The target is a Post-SET domain-containing protein from Planctomycetia.

Target sequence: MRIYPRHLPVIADEPQAEEFRVIDVDDHRGQGVEVLRRFAAGELLFRMNGVLRDYVTQYTLQVGPNEHLDDPYVGGKVLHCCDPNSMLEPRTRCYIAVRDIEPGELLTMDYDLTEDYLFKAFECRCGADNCRGYVAGRLAEVPAVANA

Starting minibinder: GKEEERAKVFAAIAEFFIRKNRGKGSNRELIKSMLRLFSSMSEEEIEEMREKIFDMSDEELAKLFQ

Folding the sequences together gives this model.
């Protein structure tokens, strides 16, 4: 069953409701994407759909220089982790598993590998051994003081 | 279409690279390496890889990531 709304054209390998579900995680993280079946390392997870924009929003994923795919349905709700279980390949707009993922896990990616600037920088609490503590995008300046 | 085929090529390259590099560092560094490779490939290089990837040796694949 299709997750994307019908006004978006159908694409091959788009996410299906039998495989992925958007859930409420907690107040800090908001929503996330839960995996409903097992995926092996290297397996194609899904191809991202959405509206192409030349600006960042809360749900955009950068797919090229000044190209941001706005996906408030699935891709834009994939959470950040500094040691992620998936990656976004921006040219094909595919999410690919980088390790085995079991049903019940949340999908994660490292936003700093593809995003020049985030809509909103945040303090990271992912718990990974290599956690950067702060995520703002790969071109953003790291703040010396956490005071806006 | 061609987008579906390109996605399959990238997935196959990713699967092979992930399998050969399992346990050799962080997922972040692995992902960075793959993103650099994919961004540098021309359409012609992708098409050539589609025909060859499953027949390449570990050494041949490692050279792609040098």
């Amino acid at each position: 069953m299709r997750i994307y709304p019908r006004h978006l054209p159908v694409i091959a390998d788009e996410p299906q409701a039998e495989e992925f579900r958007v859930i409420d995680v907690d107040d800090h993280r908001g929503q996330g994407v839960e995996v409903l079946r097992r995926f092996a390392a290297g397996e194609l997870l899904f191809r991202m759909n959405g509206v192409l924009r030349d600006y960042v929003t809360q749900y955009t994923l950068q797919v090229g220089p000044n190209e941001h795919l706005d996906d408030p349905y699935v891709g834009g709700k994939v959470l950040h982790c500094c040691d992620p279980n998936s990656m976004l390949e921006p040219r094909t707009r595919c999410y690919i598993a980088v390790r085995d993922i079991e049903p019940g896990e949340l999908l994660t990616m490292d936003y700093d590998l593809t995003e020049d600037y985030l809509f909103k920088a945040f303090e990271c609490r992912c718990g990974a051994d290599n956690c950067r503590g702060y995520v703002a995008g790969r071109l953003a300046e790291v703040p010396a003081v956490a005071n806006a | 279409g061609k987008e579906e085929e390109r996605a399959k090529v990238f997935a196959a390259i990713a699967e092979f690279f992930i399998r050969k590099n399992r346990g050799k560092g962080s997922n972040r560094e692995l992902i960075k390496s793959m993103l650099r490779l994919f961004s540098s490939m021309s359409e012609e290089e992708i098409e050539e890889m589609r025909e060859k990837i499953f027949d390449m040796s570990d050494e041949e694949l490692a050279k792609l990531f040098q």

All structures and outcomes here are computed rather than measured, with each variant judged by how a structure prediction model scores its interface.

The first variant combines A11W and E43W, and it ranks about level with the start. Where A11 only grazed the target, W11 lies against target L44 and hydrogen-bonds to the backbone of G42. W43 gives up a salt bridge with target R91 to rest on R91 and T92. Gains and losses may cancel, and the start remains the working design.

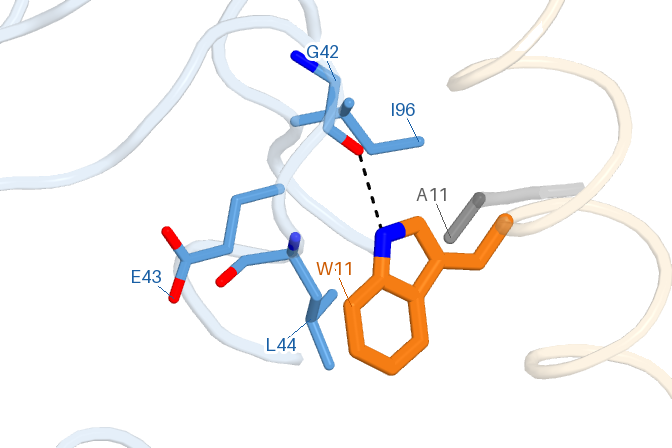
A11W beside target G42, L44 and I96, with the old side chain gray, the new one orange and target residues blue. Here and below, any dashes link polar atoms that lie close in one sampled model; the description keeps to bonds found in a majority of the models.

Together, N27W, I31F and E43Q rank far worse, and the model cannot place the binder reliably. N27 had hydrogen-bonded to target D83 and the P84 backbone, while I31 sat against target M87, V98 and L113. Two large rings may crowd this patch, though the lost E43 salt bridge could also contribute.

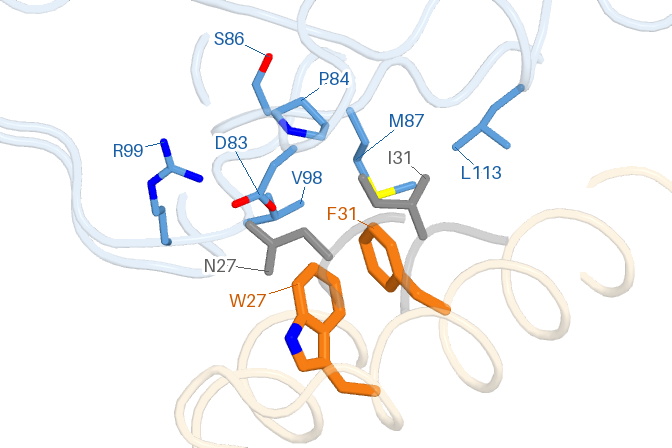
I31F and N27W laid onto the earlier pose, near target D83, P84, M87, V98 and L113.

F10R is strongly disfavored by the calculation and leaves no dependable pose. The phenylalanine lay against target E89, R91 and T92. Arginine could in principle pair with E89, but it removes a flat, nonpolar ring and brings positive charge near R91, which probably explains the drop.

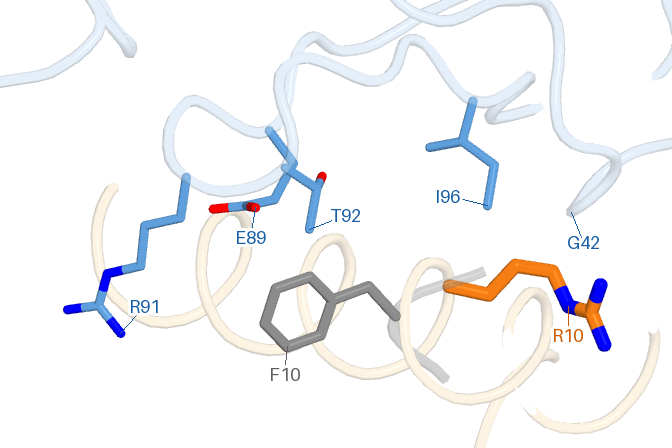
F10R with target E89, R91 and T92.

A14G is inferior by the score. The alanine's methyl group touched target I96, and glycine keeps no consistent contact. Losing that small hydrophobic contact may be the cost here, along with glycine's weaker preference for helices.

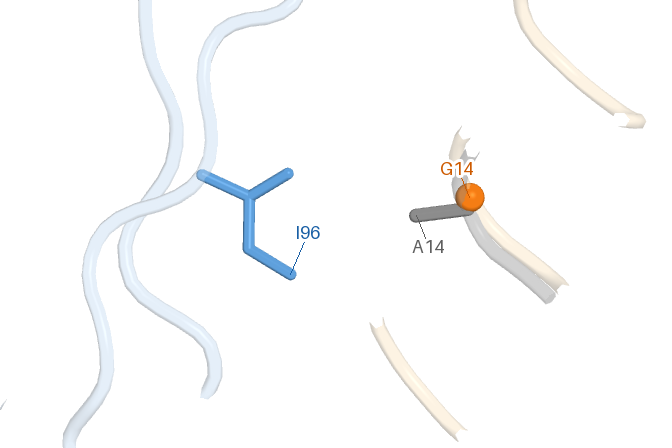
A14G next to target I96.

With I18M, K32D and L35M, the design ranks far worse and docks differently. I18, K32 and L35 had rested on target V98, L113 and M87, respectively. Now M18 lies by target D110 and L113, while D32 and M35 only skim the surface near R138. No single change can be blamed for the rearrangement.

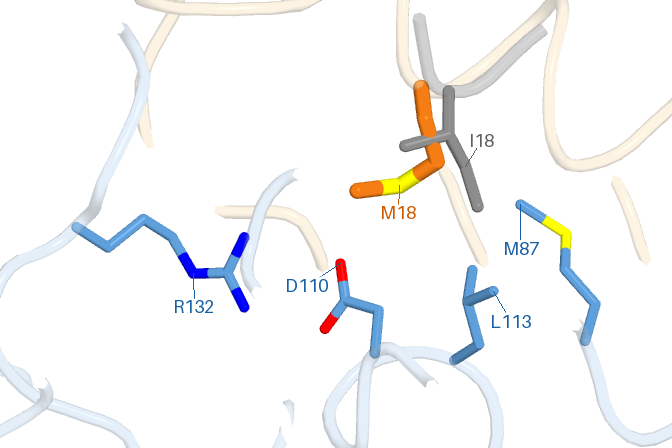
I18M with the old binder laid onto the new pose, near target M87, D110 and L113.

The calculation heavily disfavors E15L, N27K and M41G as a set, and the binder's position becomes uncertain. Previously, E15 touched target G42, N27 hydrogen-bonded to D83 and P84, and the M41 backbone hydrogen-bonded to R91. Glycine might loosen the binder's loop, but the three effects cannot be separated.

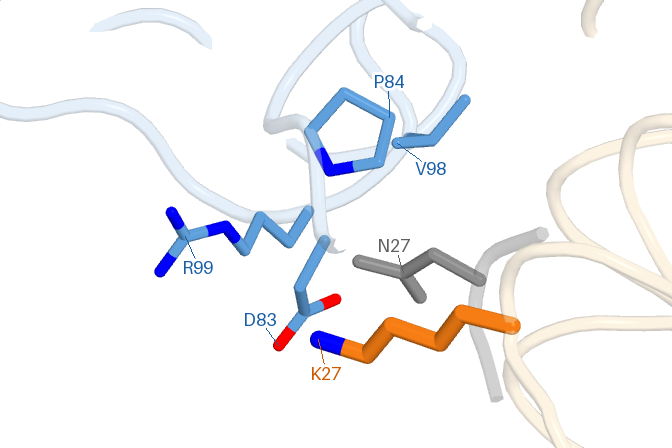
N27K with target D83, P84, V98 and R99.

Pairing I18Y with F38K is far inferior by the score, again without a trustworthy pose. I18 had covered target V98, and F38 lay against E89 with its backbone hydrogen-bonded to R91. Tyrosine may be too bulky for the first spot, or lysine a poor substitute for the ring at the second.

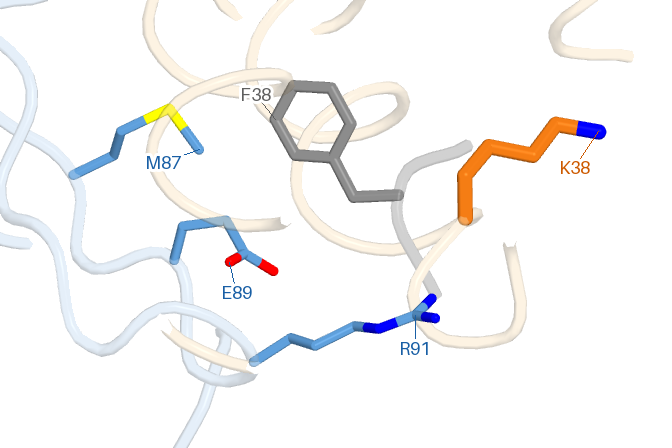
F38K laid onto the earlier pose, with target M87, E89 and R91.

A7N, R22Y and E43Q together rank worse. A7 touched target T92, whereas N7 hydrogen-bonds to D13 and meets C94. Y22 reaches target R99, where R22 had no regular partner, and Q43 reduces the R91 salt bridge to a faint contact. The new contacts do not add up to a better result, and the cause is unclear.

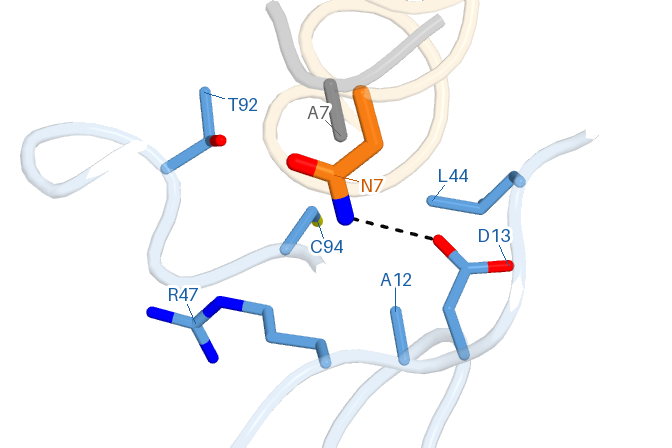
A7N among target D13, L44, R47, T92 and C94.

The variant carrying M34F, F38Y and S42K is sharply disfavored, and its docking is unresolved. M34 had rested on target M87, F38 on E89, and S42 lightly on R91. Crowding from the larger side chains and repulsion between K42 and target R91 are both plausible.

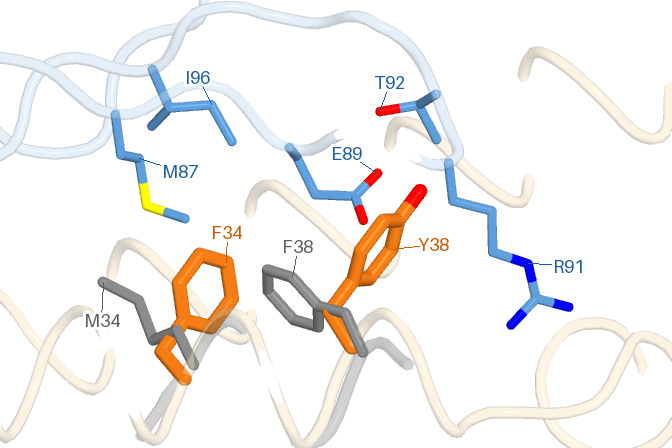
F38Y and M34F laid onto the earlier pose, near target M87, E89 and R91.

A62S is superior by the score and becomes the working design. Neither alanine nor serine at this spot in the binder's fourth helix keeps in touch with the target, so the contacts do not explain the gain.

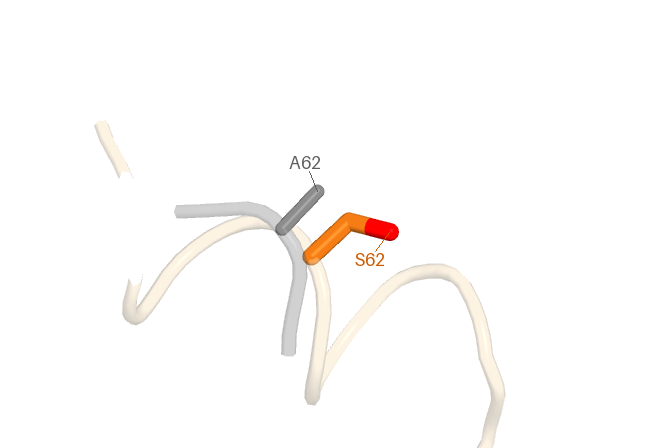
A62S, with no target residue close enough to draw.

Adding E15A and F17M ranks better still, and both are kept. A15 touches target G42 just as E15 did, and position 17 has no lasting target contact before or after. Binder N27 loses its hydrogen bonds to target D83 and P84. Alanine may suit a close approach to G42, but either change could be responsible.

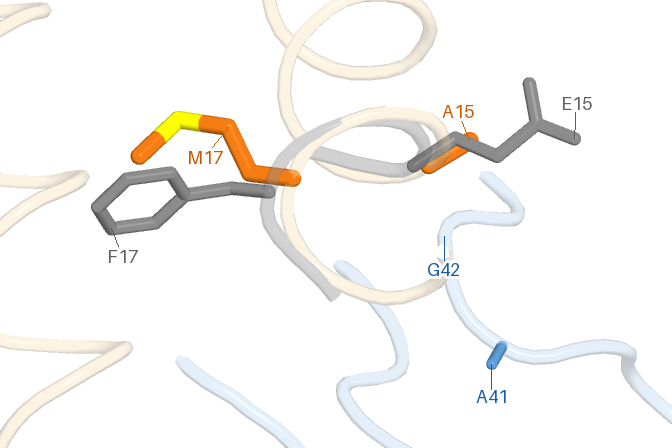
E15A and F17M near target A41 and G42.

E4M leaves the ranking essentially unchanged and is not kept. Methionine preserves the contact with target A12 and adds one with D13, where the acidic glutamate would be an awkward partner. That extra contact brings no clear benefit.

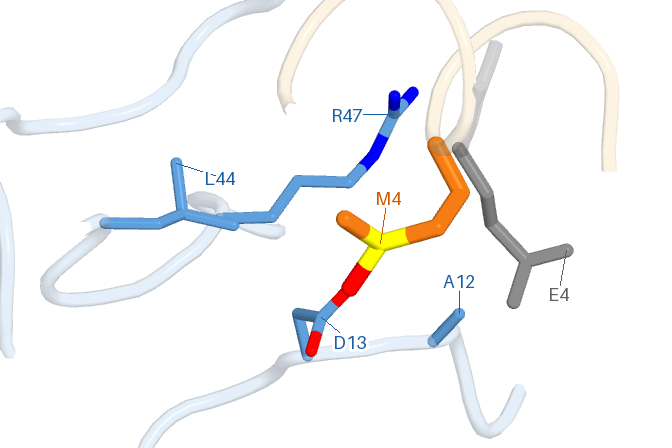
E4M with target A12 and D13.

The calculation disfavors F38W. Phenylalanine lay against target M87 and E89. Tryptophan hydrogen-bonds to E89, leans on R91 and keeps the backbone bond to it, but no longer rests on M87. The smaller, wholly nonpolar ring seems to fit better, even without the extra hydrogen bond.

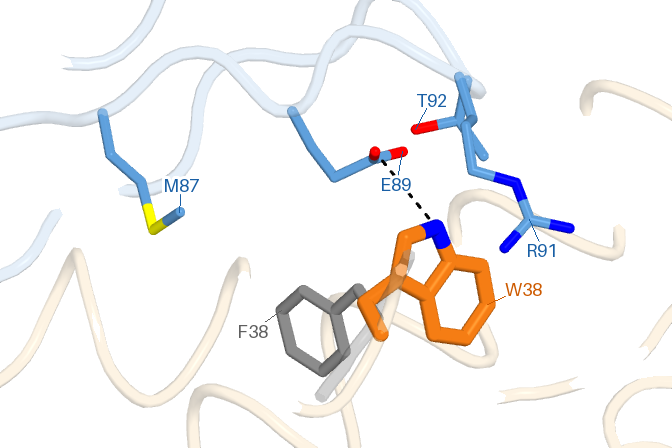
F38W with target M87, E89 and R91.

Combining A14F and E43K ranks far worse and shifts the pose. Despite its size, F14 only brushes target G42 and I96, as alanine did. K43 touches target T92 but has no salt bridge with R91. Bulk at 14 or reversed charge at 43 could be displacing the binder.

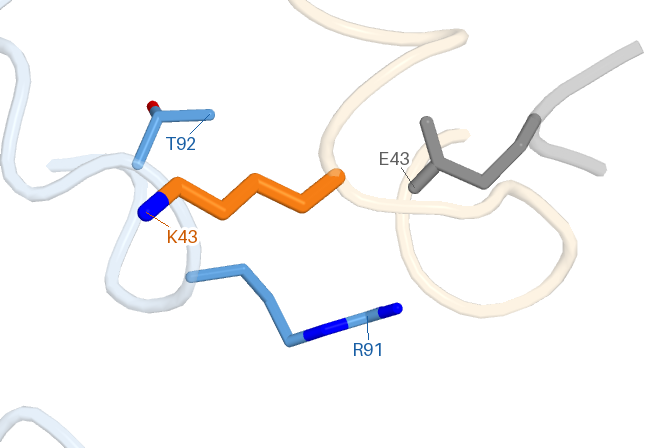
E43K with the old binder laid onto the new pose, beside target R91 and T92.

F38N with E43Q is much inferior by the score. N38 hydrogen-bonds to target E89 but loses the ring's packing and the backbone bond to R91, while Q43 loses its salt bridge. Binder F10 and M41 also let go of R91. As with tryptophan, a hydrogen bond to E89 appears a poor trade for phenylalanine's fit, although Q43 may share the blame.

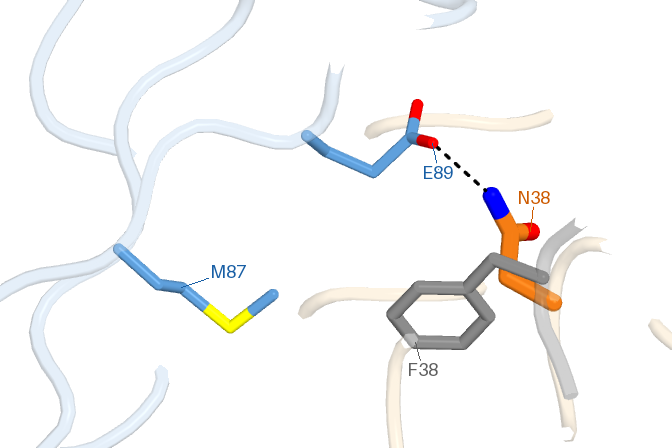
F38N with target M87 and E89.

R6F, N27R and S39A are jointly favored by the calculation, and all three enter the working design. N27 had only light contacts by now, whereas R27 forms a salt bridge with target D83 and lies along V98 and R99, despite R99's like charge. F6 merely grazes target T92 but removes a positive charge near R91, and A39 touches R91 as faintly as serine did. Better charge matching may explain the gain, which comes even though binder E43 loses its salt bridge.

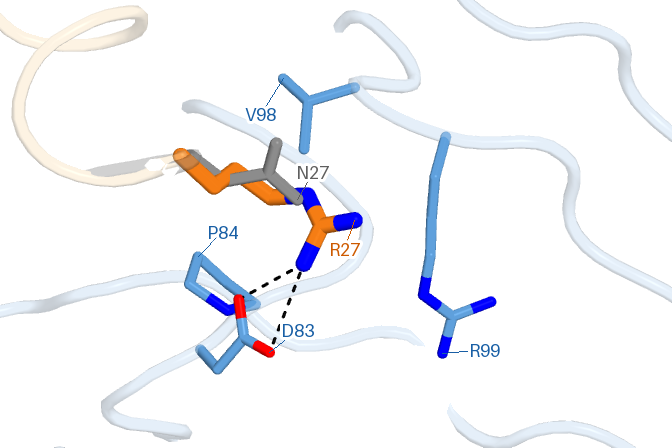
N27R with target D83, V98 and R99.

Changing F6P, F10H and A15G together ranks worse. P6 stays in slight contact with target T92, H10 keeps E89 and T92 but loses R91, and G15 has less contact with G42. The smaller, more polar ring may cover its site less well, and proline and glycine may both weaken the first helix.

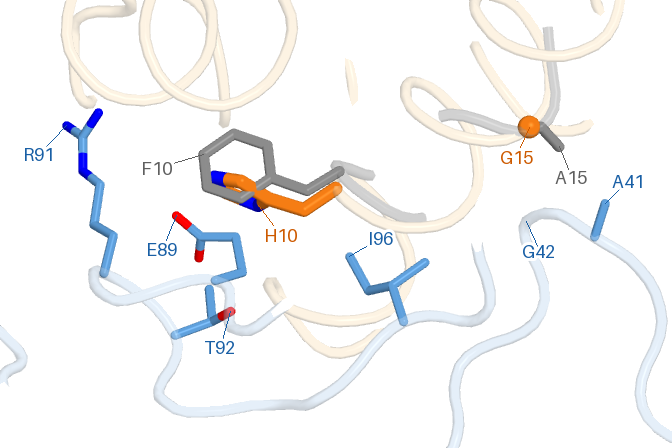
F10H and A15G with target G42, E89, R91 and T92.

K32L plus M41E is far inferior by the score. Yet L32 still rests on target L113, and E41 keeps the backbone hydrogen bond to R91. Elsewhere, binder F10 loses target R91 and A11 loses L44, but the contacts at the changed positions offer no explanation.

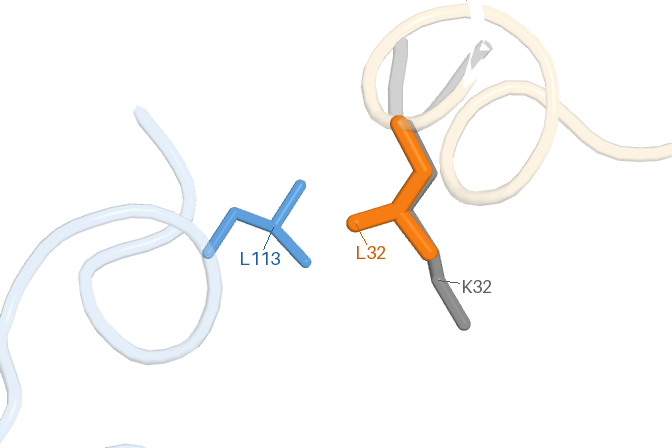
K32L beside target L113.

A7P with A14G scores about the same as the working design and is not carried forward. Proline touches the same target residues as alanine: L44, R47, T92 and C94. G14 again has no regular contact. A14 is only skimming I96 at this stage, which may be why glycine seems less costly than before, though proline could be compensating.

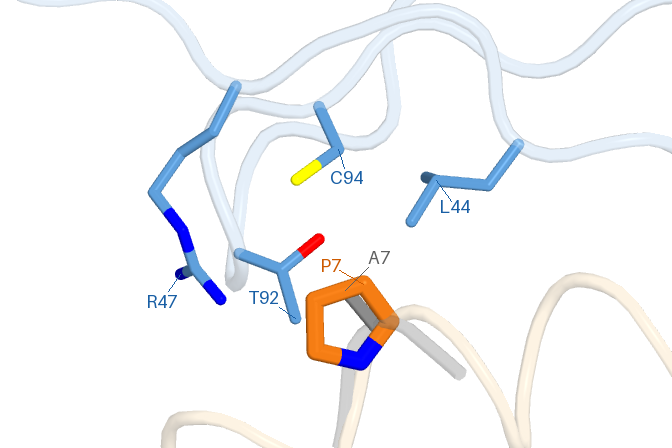
A7P with target L44, R47, T92 and C94.

The best design carries R6F, E15A, F17M, N27R, S39A and A62S. It ranks far better than the start, with a confidently predicted interface.

Final sequence: GKEEEFAKVFAAIAAFMIRKNRGKGSRRELIKSMLRLFASMSEEEIEEMREKIFDMSDEELSKLFQ

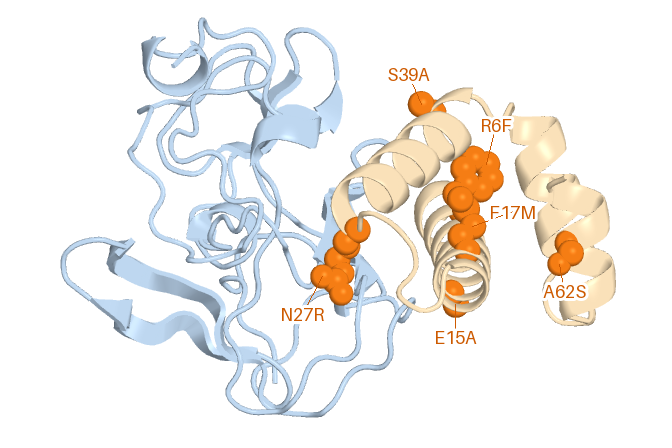
The final complex, with the target pale blue, the binder pale orange and side chains that differ from the start as orange spheres.

The predictions favor a binder that lays two helices across this target, with phenylalanines at 10 and 38 against the stretch around target E89 and R91. These two have the clearest support, since F10R and F38W each rank worse alone. The backbones of binder F38 and M41 also hydrogen-bond to R91.

Binder I18, I31, M34 and L35 supply medium-sized nonpolar side chains to the patch formed by target M87, V98 and L113. Every variant altering them fares far worse, though always with several changes at once. The favored design has small residues at 7, 11, 14 and 15, facing target G42, L44, C94 and I96, although proline at 7 and tryptophan at 11 are each tolerated in one combination.

At the edge, binder R27 and R28 pair with target D83 and D110, while the salt bridge from binder E43 appears dispensable. The predictions argue against trading either central phenylalanine for a polar or larger side chain, and for caution with added bulk over the M87 patch or positive charge near target R91.